# Designing a minibinder for an AraC-family regulator

The target, from an AraC-family transcriptional regulator of Alistipes indistinctus: MIETPQTEEPDNFKCHVLIIAPEFLQNLNVDTKHMMPLFLKIATHPCLELSPDESRTLRNFIALIEQETLGEKTEFATDIVSSLISATIYKVGDILGNYLSEHPEVESPVHNRAGAYFKQFTQLLGEHYRRERSVGFYARQLCITPKYLTTLIKHISGKSVSDWIDSYVTLEAKTLLKYSNMSVQEIAYYLNFPNQSFFGSYFKRNTGMSPSQYKAKQ

The starting binder, 93 residues long: GPPGYLVLMFLIPPDEVKDGYLRPYYEKLKPVGEKLAKVAADPNSTLQEFIDLLEEIIKILKEAEEEARKHGKKLDFGDLIANLEEFIEKARQ

The two are predicted to dock like this:
């Protein structure tokens, strides 16, 4: 469910809350390379300060989502809502990027050692998720134990390292199954699984259905 | 409150000169919003923890409205509060 922002008023103090259900997040048609680092970054900065212009822009996106959700059901209404949610998330990414540029102390490694490891993990995950799925790999790259990395990432983001890795890989797999001409076997190879059977088990564990079932559902 | 919600809170802070008396409410909202987002994402969190944090946000918003009224200002979070209360009601079902 998506919460409606407060109507624009002349006073300065405003608050908006956006709550997105996991079924909408799972069905987004997005580039994993760009979207998943954003989800990780949002998880550490879920409260954003907005300028009036940023607030107005975000409110406009939310109003369009509401219009499609509450209006007459049409053939493409679900696709339109999903596209608008994706656009809103990217807009949040722009806003967060500007905020962090203007407030470098928020990401300072000197004041938040855990935040520095989280940032490095985010970069490594974006570079390696297609080839490396083990917590141990990422922990080794950061010169820390897998236990420490898992504890830190879960504390900061609410999700374990394994869950984040699985989210990256699963989203990429879904995108390839839905929008590419690749066979299930080709996708398994592309994502560096030992074989199609291993990929099938992995995908079913993370989504509840086989890759072939997911591809046919379209 | 099942786990896996993405929660974002967007704030425009009160003007430090004109509305400095509202700053404590802005400062209260930030950590509650941060905790709400963590609870929403954590599979070990409960629905009741999530609802409790939403109710705390509503409480802070209502207190800010009352304080603004004491200072002759019109601060209106009515739509947000109503939407949050509706969400809580549906979540309890």
């Amino acid at each position: 469910m998506i919460e409606t922002p407060q109507t624009e008023e002349p006073d300065n103090f405003k608050c908006h809350v956006l709550i997105i259900a996991p079924e909408f997040l799972q069905n987004l048609n997005v580039d994993t390379k760009h979207m998943m680092p954003l989800f990780l970054k949002i998880a550490t900065h879920p409260c954003l300060e907005l300028s009036p212009d940023e607030s107005r822009t975000l409110r406009n996106f939310i109003a369009l989502i509401e219009q499609e959700t509450l209006g007459e059901k049409t053939e493409f209404a679900t696709d339109i809502v999903s596209s608008l949610i994706s656009a809103t998330i990217y807009k949040v990414g722009d806003i967060l990027g500007n905020y962090l540029s203007e407030h470098p102390e928020v990401e300072s490694p000197v004041h938040n050692r855990a935040g520095a490891y989280f940032k490095q993990f985010t970069q490594l995950l974006g570079e390696h998720y297609r080839r490396e799925r083990s917590v141990g790999f990422y922990a080794r790259q950061l010169c820390i134990t897998p236990k420490y990395l898992t504890t830190l990432i879960k504390h900061i983001s609410g999700k374990s390292v394994s869950d984040w890795i699985d989210s990256y890989v699963t989203l990429e797999a879904k995108t390839l199954l839905k929008y590419s001409n690749m066979s299930v076997q080709e996708i398994a190879y592309y994502l560096n699984f030992p074989n199609q059977s291993f990929f099938g088990s992995y995908f079913k564990r993370n989504t509840g259905m086989s890759p072939s079932q997911y591809k046919a559902k379209q | 409150g099942p786990p896996g919600y993405l929660v974002l809170m967007f704030l425009i802070p009160p003007d430090e000169v004109k509305d400095g008396y509202l700053r404590p409410y802005y400062e209260k909202l930030k950590p509650v919003g941060e905790k709400l987002a963590k609870v929403a994402a954590d599979p070990n969190s409960t629905l009741q923890e999530f609802i409790d944090l939403l109710e705390e946000i509503i409480k802070i918003l209502k207190e800010a409205e009352e304080e603004a009224r004491k200072h002759g200002k019109k601060l209106d979070f009515g739509d947000l509060i109503a939407n949050l209360e509706e969400f809580i009601e549906k979540a309890r079902q």

The binder's strand, Leu6 to Ile12, pairs with the target's Lys14 to Ile20 on one side and Pro46 to Leu50 on the other. Binder helices gather around target Phe13, Cys15 and Ile19.

All structures and binding effects here are predictions, and none has been measured. Each mutant carries edits to the working design, the best binder so far.

## The strand and nearby helices

Q: How would Ile12→Thr + Asp79→His change the interaction with the target?

A: It is predicted to strengthen it, so both edits enter the working design. Like isoleucine, Thr12 pairs with target Lys14 and rests against Leu50, but it trades Ser55 for Asn12 and Pro52 and adds a hydrogen bond to Leu50's backbone. In a binder helix, His79 hydrogen-bonds to target Glu66, where aspartate had no steady partner. Either edit could account for the gain.

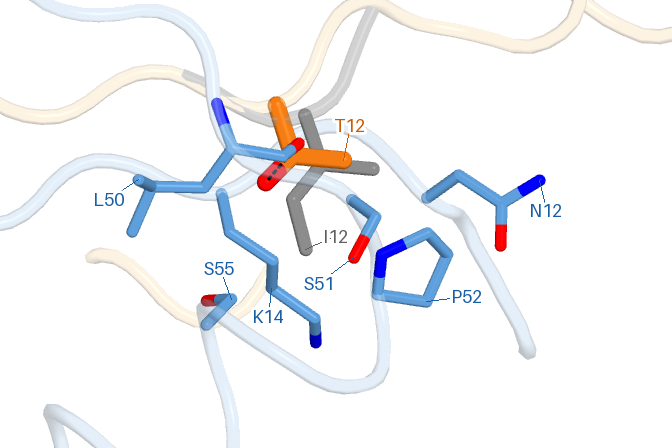
Ile12→Thr near target Lys14, Leu50 and Pro52, with the old side chain gray, the new one orange and target residues blue. Each close-up shows one of several predicted models, with close polar atoms joined by dashes; the text follows the consensus of the predictions, so the two can differ.

Q: Is Leu61→Tyr harmful or helpful?

A: Very harmful, the prediction suggests. Leu61 reaches from the binder's second helix to target Cys15. The mutant has no reliable bound arrangement to inspect, but a large ring may not fit here.

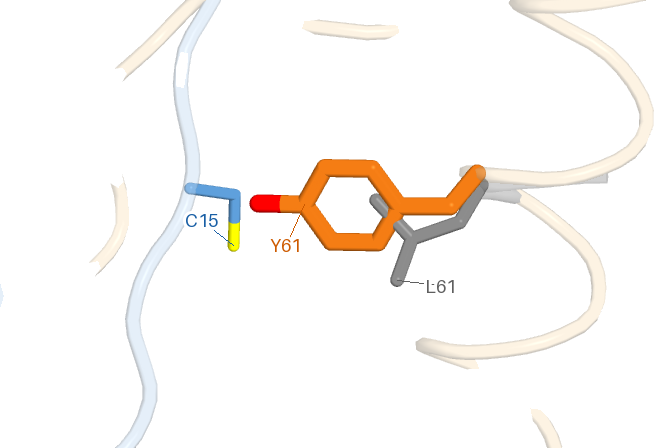
Leu61→Tyr near target Cys15, with the mutant overlaid on the earlier design's pose.

Q: Does the Leu8→Tyr mutant bind less or more avidly than the working design?

A: Less avidly, as modelled. Tyrosine keeps the strand's backbone bond to target Leu18 and its contacts with Leu18 and Ile42, but loses Pro46. This greasy patch seems to suit leucine better than a rigid, polar-tipped ring.

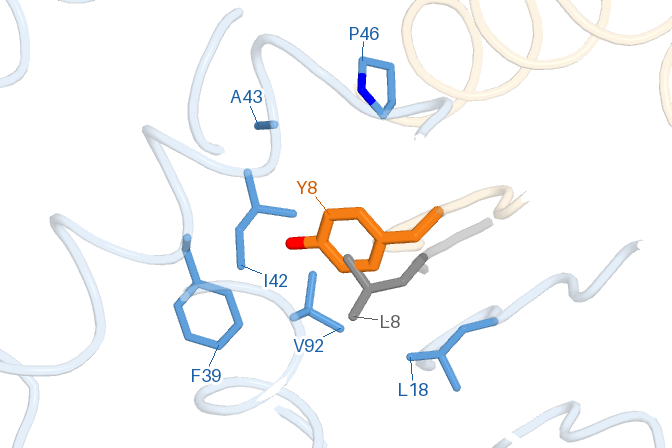
Leu8→Tyr among target Leu18, Ile42 and Pro46.

## Loops at the edges

Q: Would Gly4→Tyr + His79→Asp make the binder better?

A: Probably not; predicted binding is worse. In the binder's opening loop, Gly4 grazes target Ile20, Pro22 and Leu25, while tyrosine grazes only Pro22. Asp79 gives up the bond to target Glu66 and just brushes Arg59. Restoring an acid near a glutamate is a plausible cost, though the edits' effects cannot be separated.

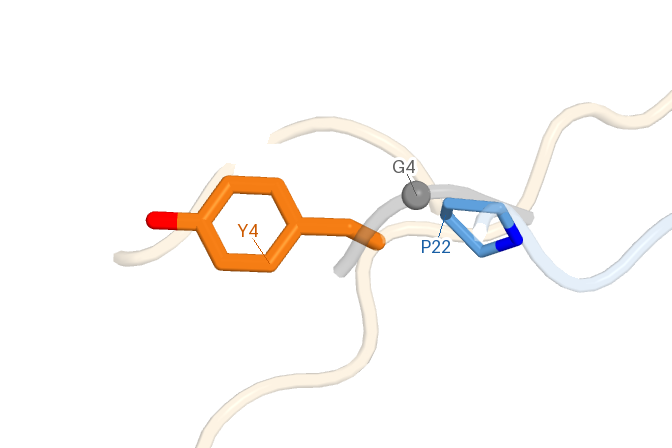
Gly4→Tyr beside target Pro22.

Q: Is Asp19→Asn worth pursuing for binding?

A: No, it is expected to bind worse. Asp19, in the loop after the binder's strand, only skims target Pro10 and Asp11, and asparagine makes no lasting contact. Binder Thr12 also shifts its hydrogen bond from target Leu50 to Ser55, so the cost may be indirect.

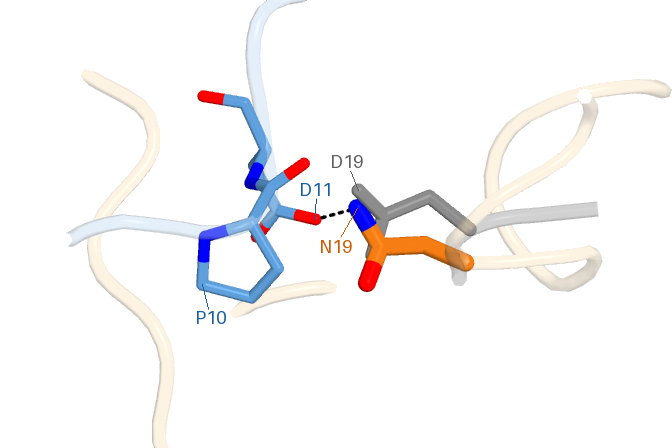
Asp19→Asn near target Pro10 and Asp11.

## Around target Cys15 and Glu49

Q: How would Leu11→Arg + Pro13→Glu change the interaction?

A: It would weaken it, by prediction. Arg11 keeps the strand's backbone bonds and forms a salt bridge with target Glu49, but loses leucine's contact with Cys15. Pro13 rested against that same Glu49, and Glu13 puts a like charge beside it. Repulsion or lost packing may outweigh the new bridge.

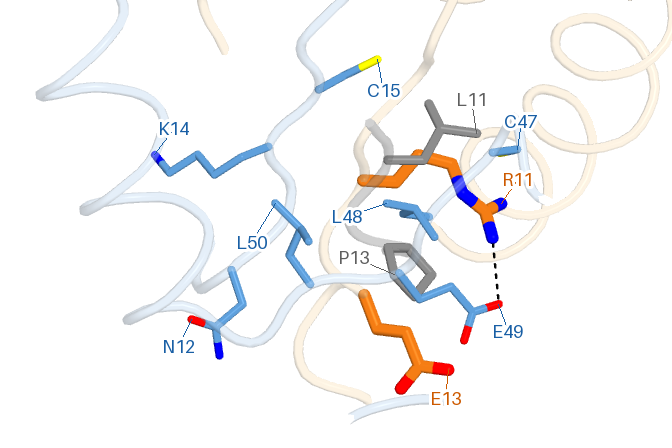
Leu11→Arg + Pro13→Glu near target Cys15, Cys47 and Glu49.

Q: Is Met9→Leu + Thr12→Leu harmful or helpful?

A: Very harmful to predicted binding. Leu9 keeps methionine's contacts, including target Val17 and Cys47. Leu12 adds target Ser51 and Ser55 but loses Asn12 and, lacking a hydroxyl, the bond to Leu50. Binder Tyr25, Leu61 and His79 also lose contacts. Position 12 is the more visible suspect, but neither edit is tested alone.

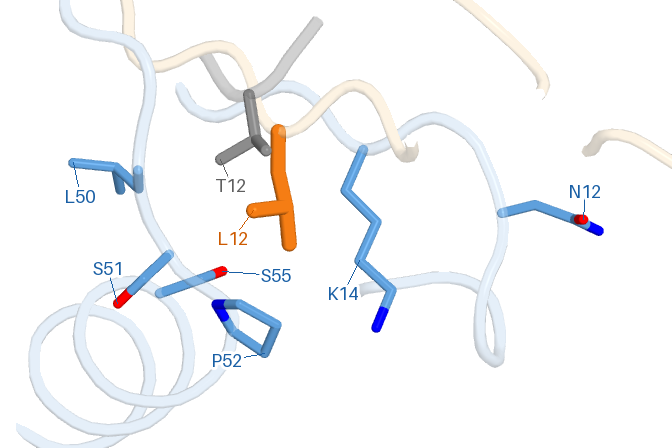
Thr12→Leu among target Lys14, Leu50, Pro52 and Ser55.

Q: Does the Leu61→Phe mutant bind less or more avidly than the working design?

A: Less avidly, according to the prediction. Phenylalanine still touches target Cys15, while binder Thr12 slips off target Pro52. Both rings tried here fare worse than leucine, suggesting limited room, and tyrosine's hydroxyl may add to the strain.

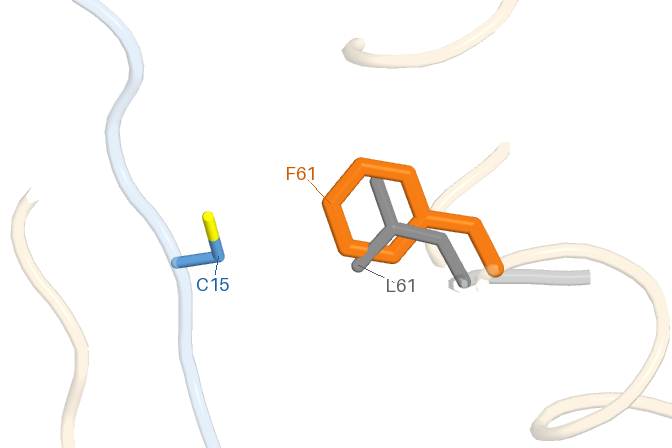
Leu61→Phe beside target Cys15.

## The helices and the start of the strand

Q: Would Lys38→Ala make the binder better?

A: Probably not; predicted binding is about the same, and Lys38 stays. This first-helix lysine bonds to target His155's backbone in the starting design, but has no steady partner in the working design. Neither does alanine, so little seems at stake.

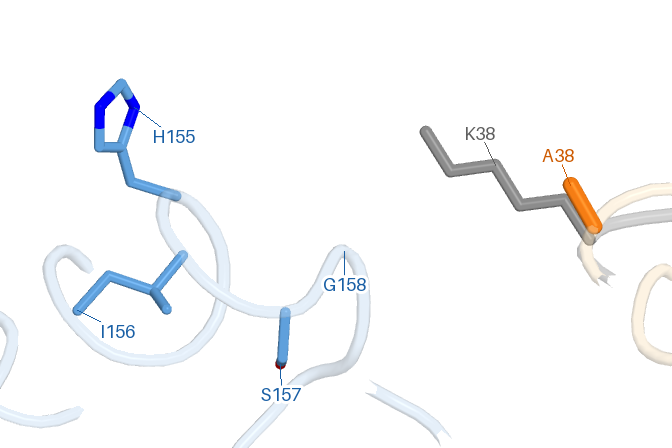
Lys38→Ala near target His155 to Gly158.

Q: Is Tyr26→Lys worth pursuing for binding?

A: No, its computed binding is worse. From the binder's first helix, both side chains touch target Phe13, and lysine replaces a hydrogen bond to Glu49 with a salt bridge. Binder Leu11, Thr12 and Pro14 each lose a contact, though others appear elsewhere. The ring may support local packing better than a flexible chain.

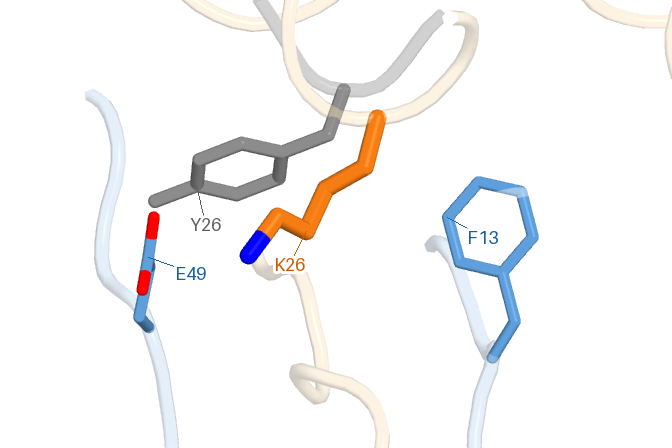
Tyr26→Lys with target Phe13 and Glu49.

Q: How would Leu6→Tyr change the interaction?

A: It is expected to strengthen it, and Tyr6 joins the working design. It keeps the backbone bond to target Ile20 and the contacts with Leu25 and Phe39. It gives up packing against Ile20 but reaches Pro22 and Trp164 and hydrogen-bonds to Lys159. This end of the strand apparently has room for a ring and a partner for its hydroxyl.

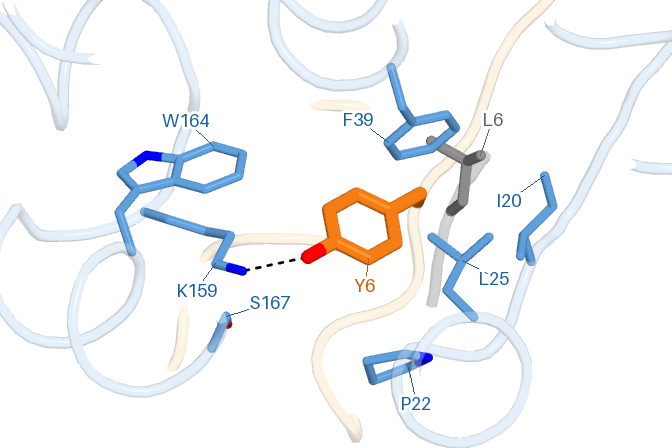
Leu6→Tyr among target Pro22, Leu25, Phe39, Lys159 and Trp164.

Q: Is Asn83→Gln harmful or helpful?

A: Neither, apparently; predicted binding hardly moves, so Asn83 stays. Both amides hydrogen-bond from the binder's third helix to target Glu66, which suggests either length serves.

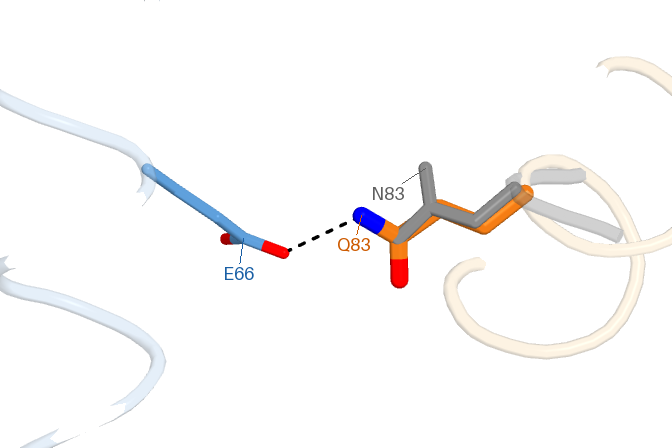
Asn83→Gln beside target Glu66.

## Along the target's N-terminal loop

Q: Does the Thr12→Ser + Leu54→Arg mutant bind less or more avidly than the working design?

A: Far less avidly, the prediction indicates, and no trustworthy complex emerges. Serine lacks the methyl group of Thr12, which nestles among target Asn12, Lys14, Leu50 and Pro52. Leu54, in the binder's second helix, hardly reaches target Ile19, so arginine might instead disturb the binder's own fold. The cause remains unresolved.

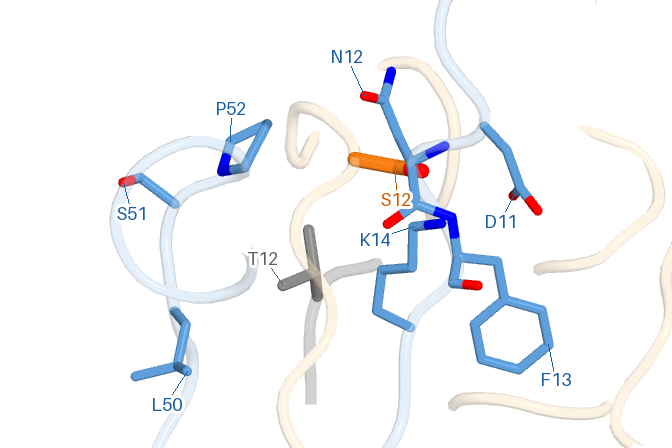
Thr12→Ser near target Asn12, Lys14 and Leu50, with the mutant overlaid on the earlier design's pose.

Q: Would Leu75→Phe make the binder better?

A: Probably not; it looks worse in the prediction. This loop residue keeps target Phe13 but exchanges Asp11 for Pro10, while binder Asp15 ends up close to the like-charged target Asp11. The ring may push the target's loop into a less favorable position.

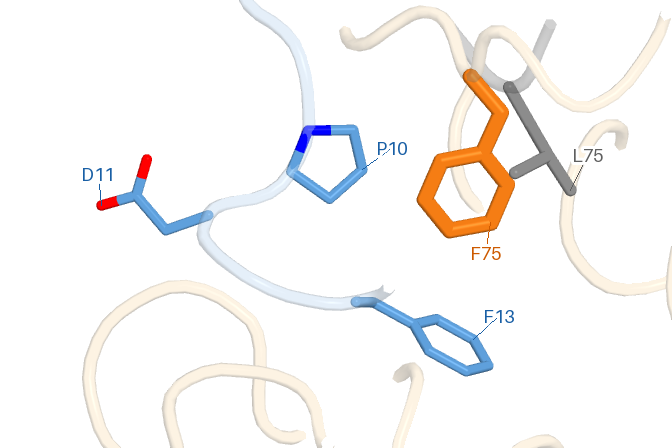
Leu75→Phe near target Pro10, Asp11 and Phe13.

Q: Is Asp19→Gly worth pursuing for binding?

A: Yes, it is predicted to bind better, and Gly19 is kept. Aspartate has no steady contact here, and glycine only brushes target Asp11. However, binder Asp15 and Leu22 now engage that residue, and binder Gly72 forms a backbone bond with target Glu9. Since asparagine fares worse, removing charge alone is an unlikely explanation. Glycine's small size or flexibility may let the loops settle together.

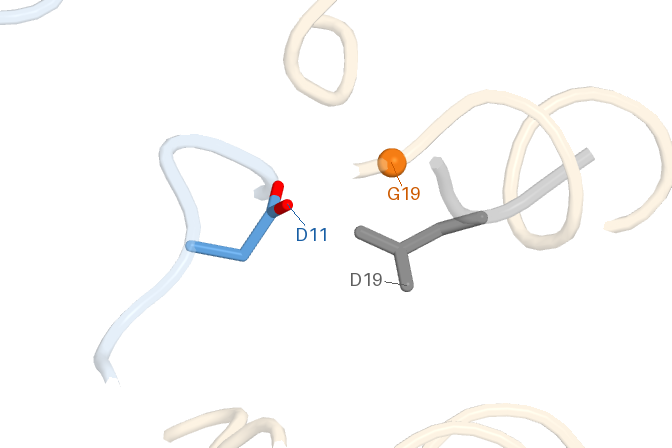
Asp19→Gly beside target Asp11.

## The whole interface

The best design carries Leu6→Tyr + Ile12→Thr + Asp19→Gly + Asp79→His. Its modelled interface is confident, and it is predicted to bind far better than the starting binder.

Final sequence: GPPGYYVLMFLTPPDEVKGGYLRPYYEKLKPVGEKLAKVAADPNSTLQEFIDLLEEIIKILKEAEEEARKHGKKLDFGHLIANLEEFIEKARQ

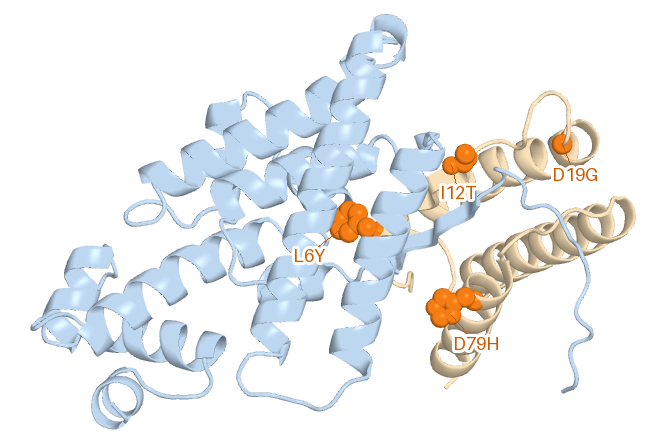
The final complex, with the target pale blue, the binder pale orange and side chains that differ from the start as orange spheres.

## What this target wants

The predictions favor a binder strand paired on both sides, with Leu8 against target Ile42, Met9 against Val17 and Cys47, and Phe10 among Leu18, Leu48, Leu58 and Val92. Binder position 6 suits tyrosine, which in the final model lies against target Leu25 and Phe39 and bonds to Ile156's backbone. Threonine at 12 and histidine at 79 are favored as a pair, offering hydrogen bonds to target Leu50 and Glu66.

Around the strand, the predictions favor leucine at binder positions 61 and 75, tyrosine at 26 and glycine at 19. Position 83 accepts either amide, and 38 tolerates alanine. They argue against tyrosine at 8, aromatic rings at 61, phenylalanine at 75 and asparagine at 19. Trading binder Leu11 or Tyr26 for a positive charge also looks unpromising, since both mutants that gain a salt bridge to target Glu49 are predicted to bind worse.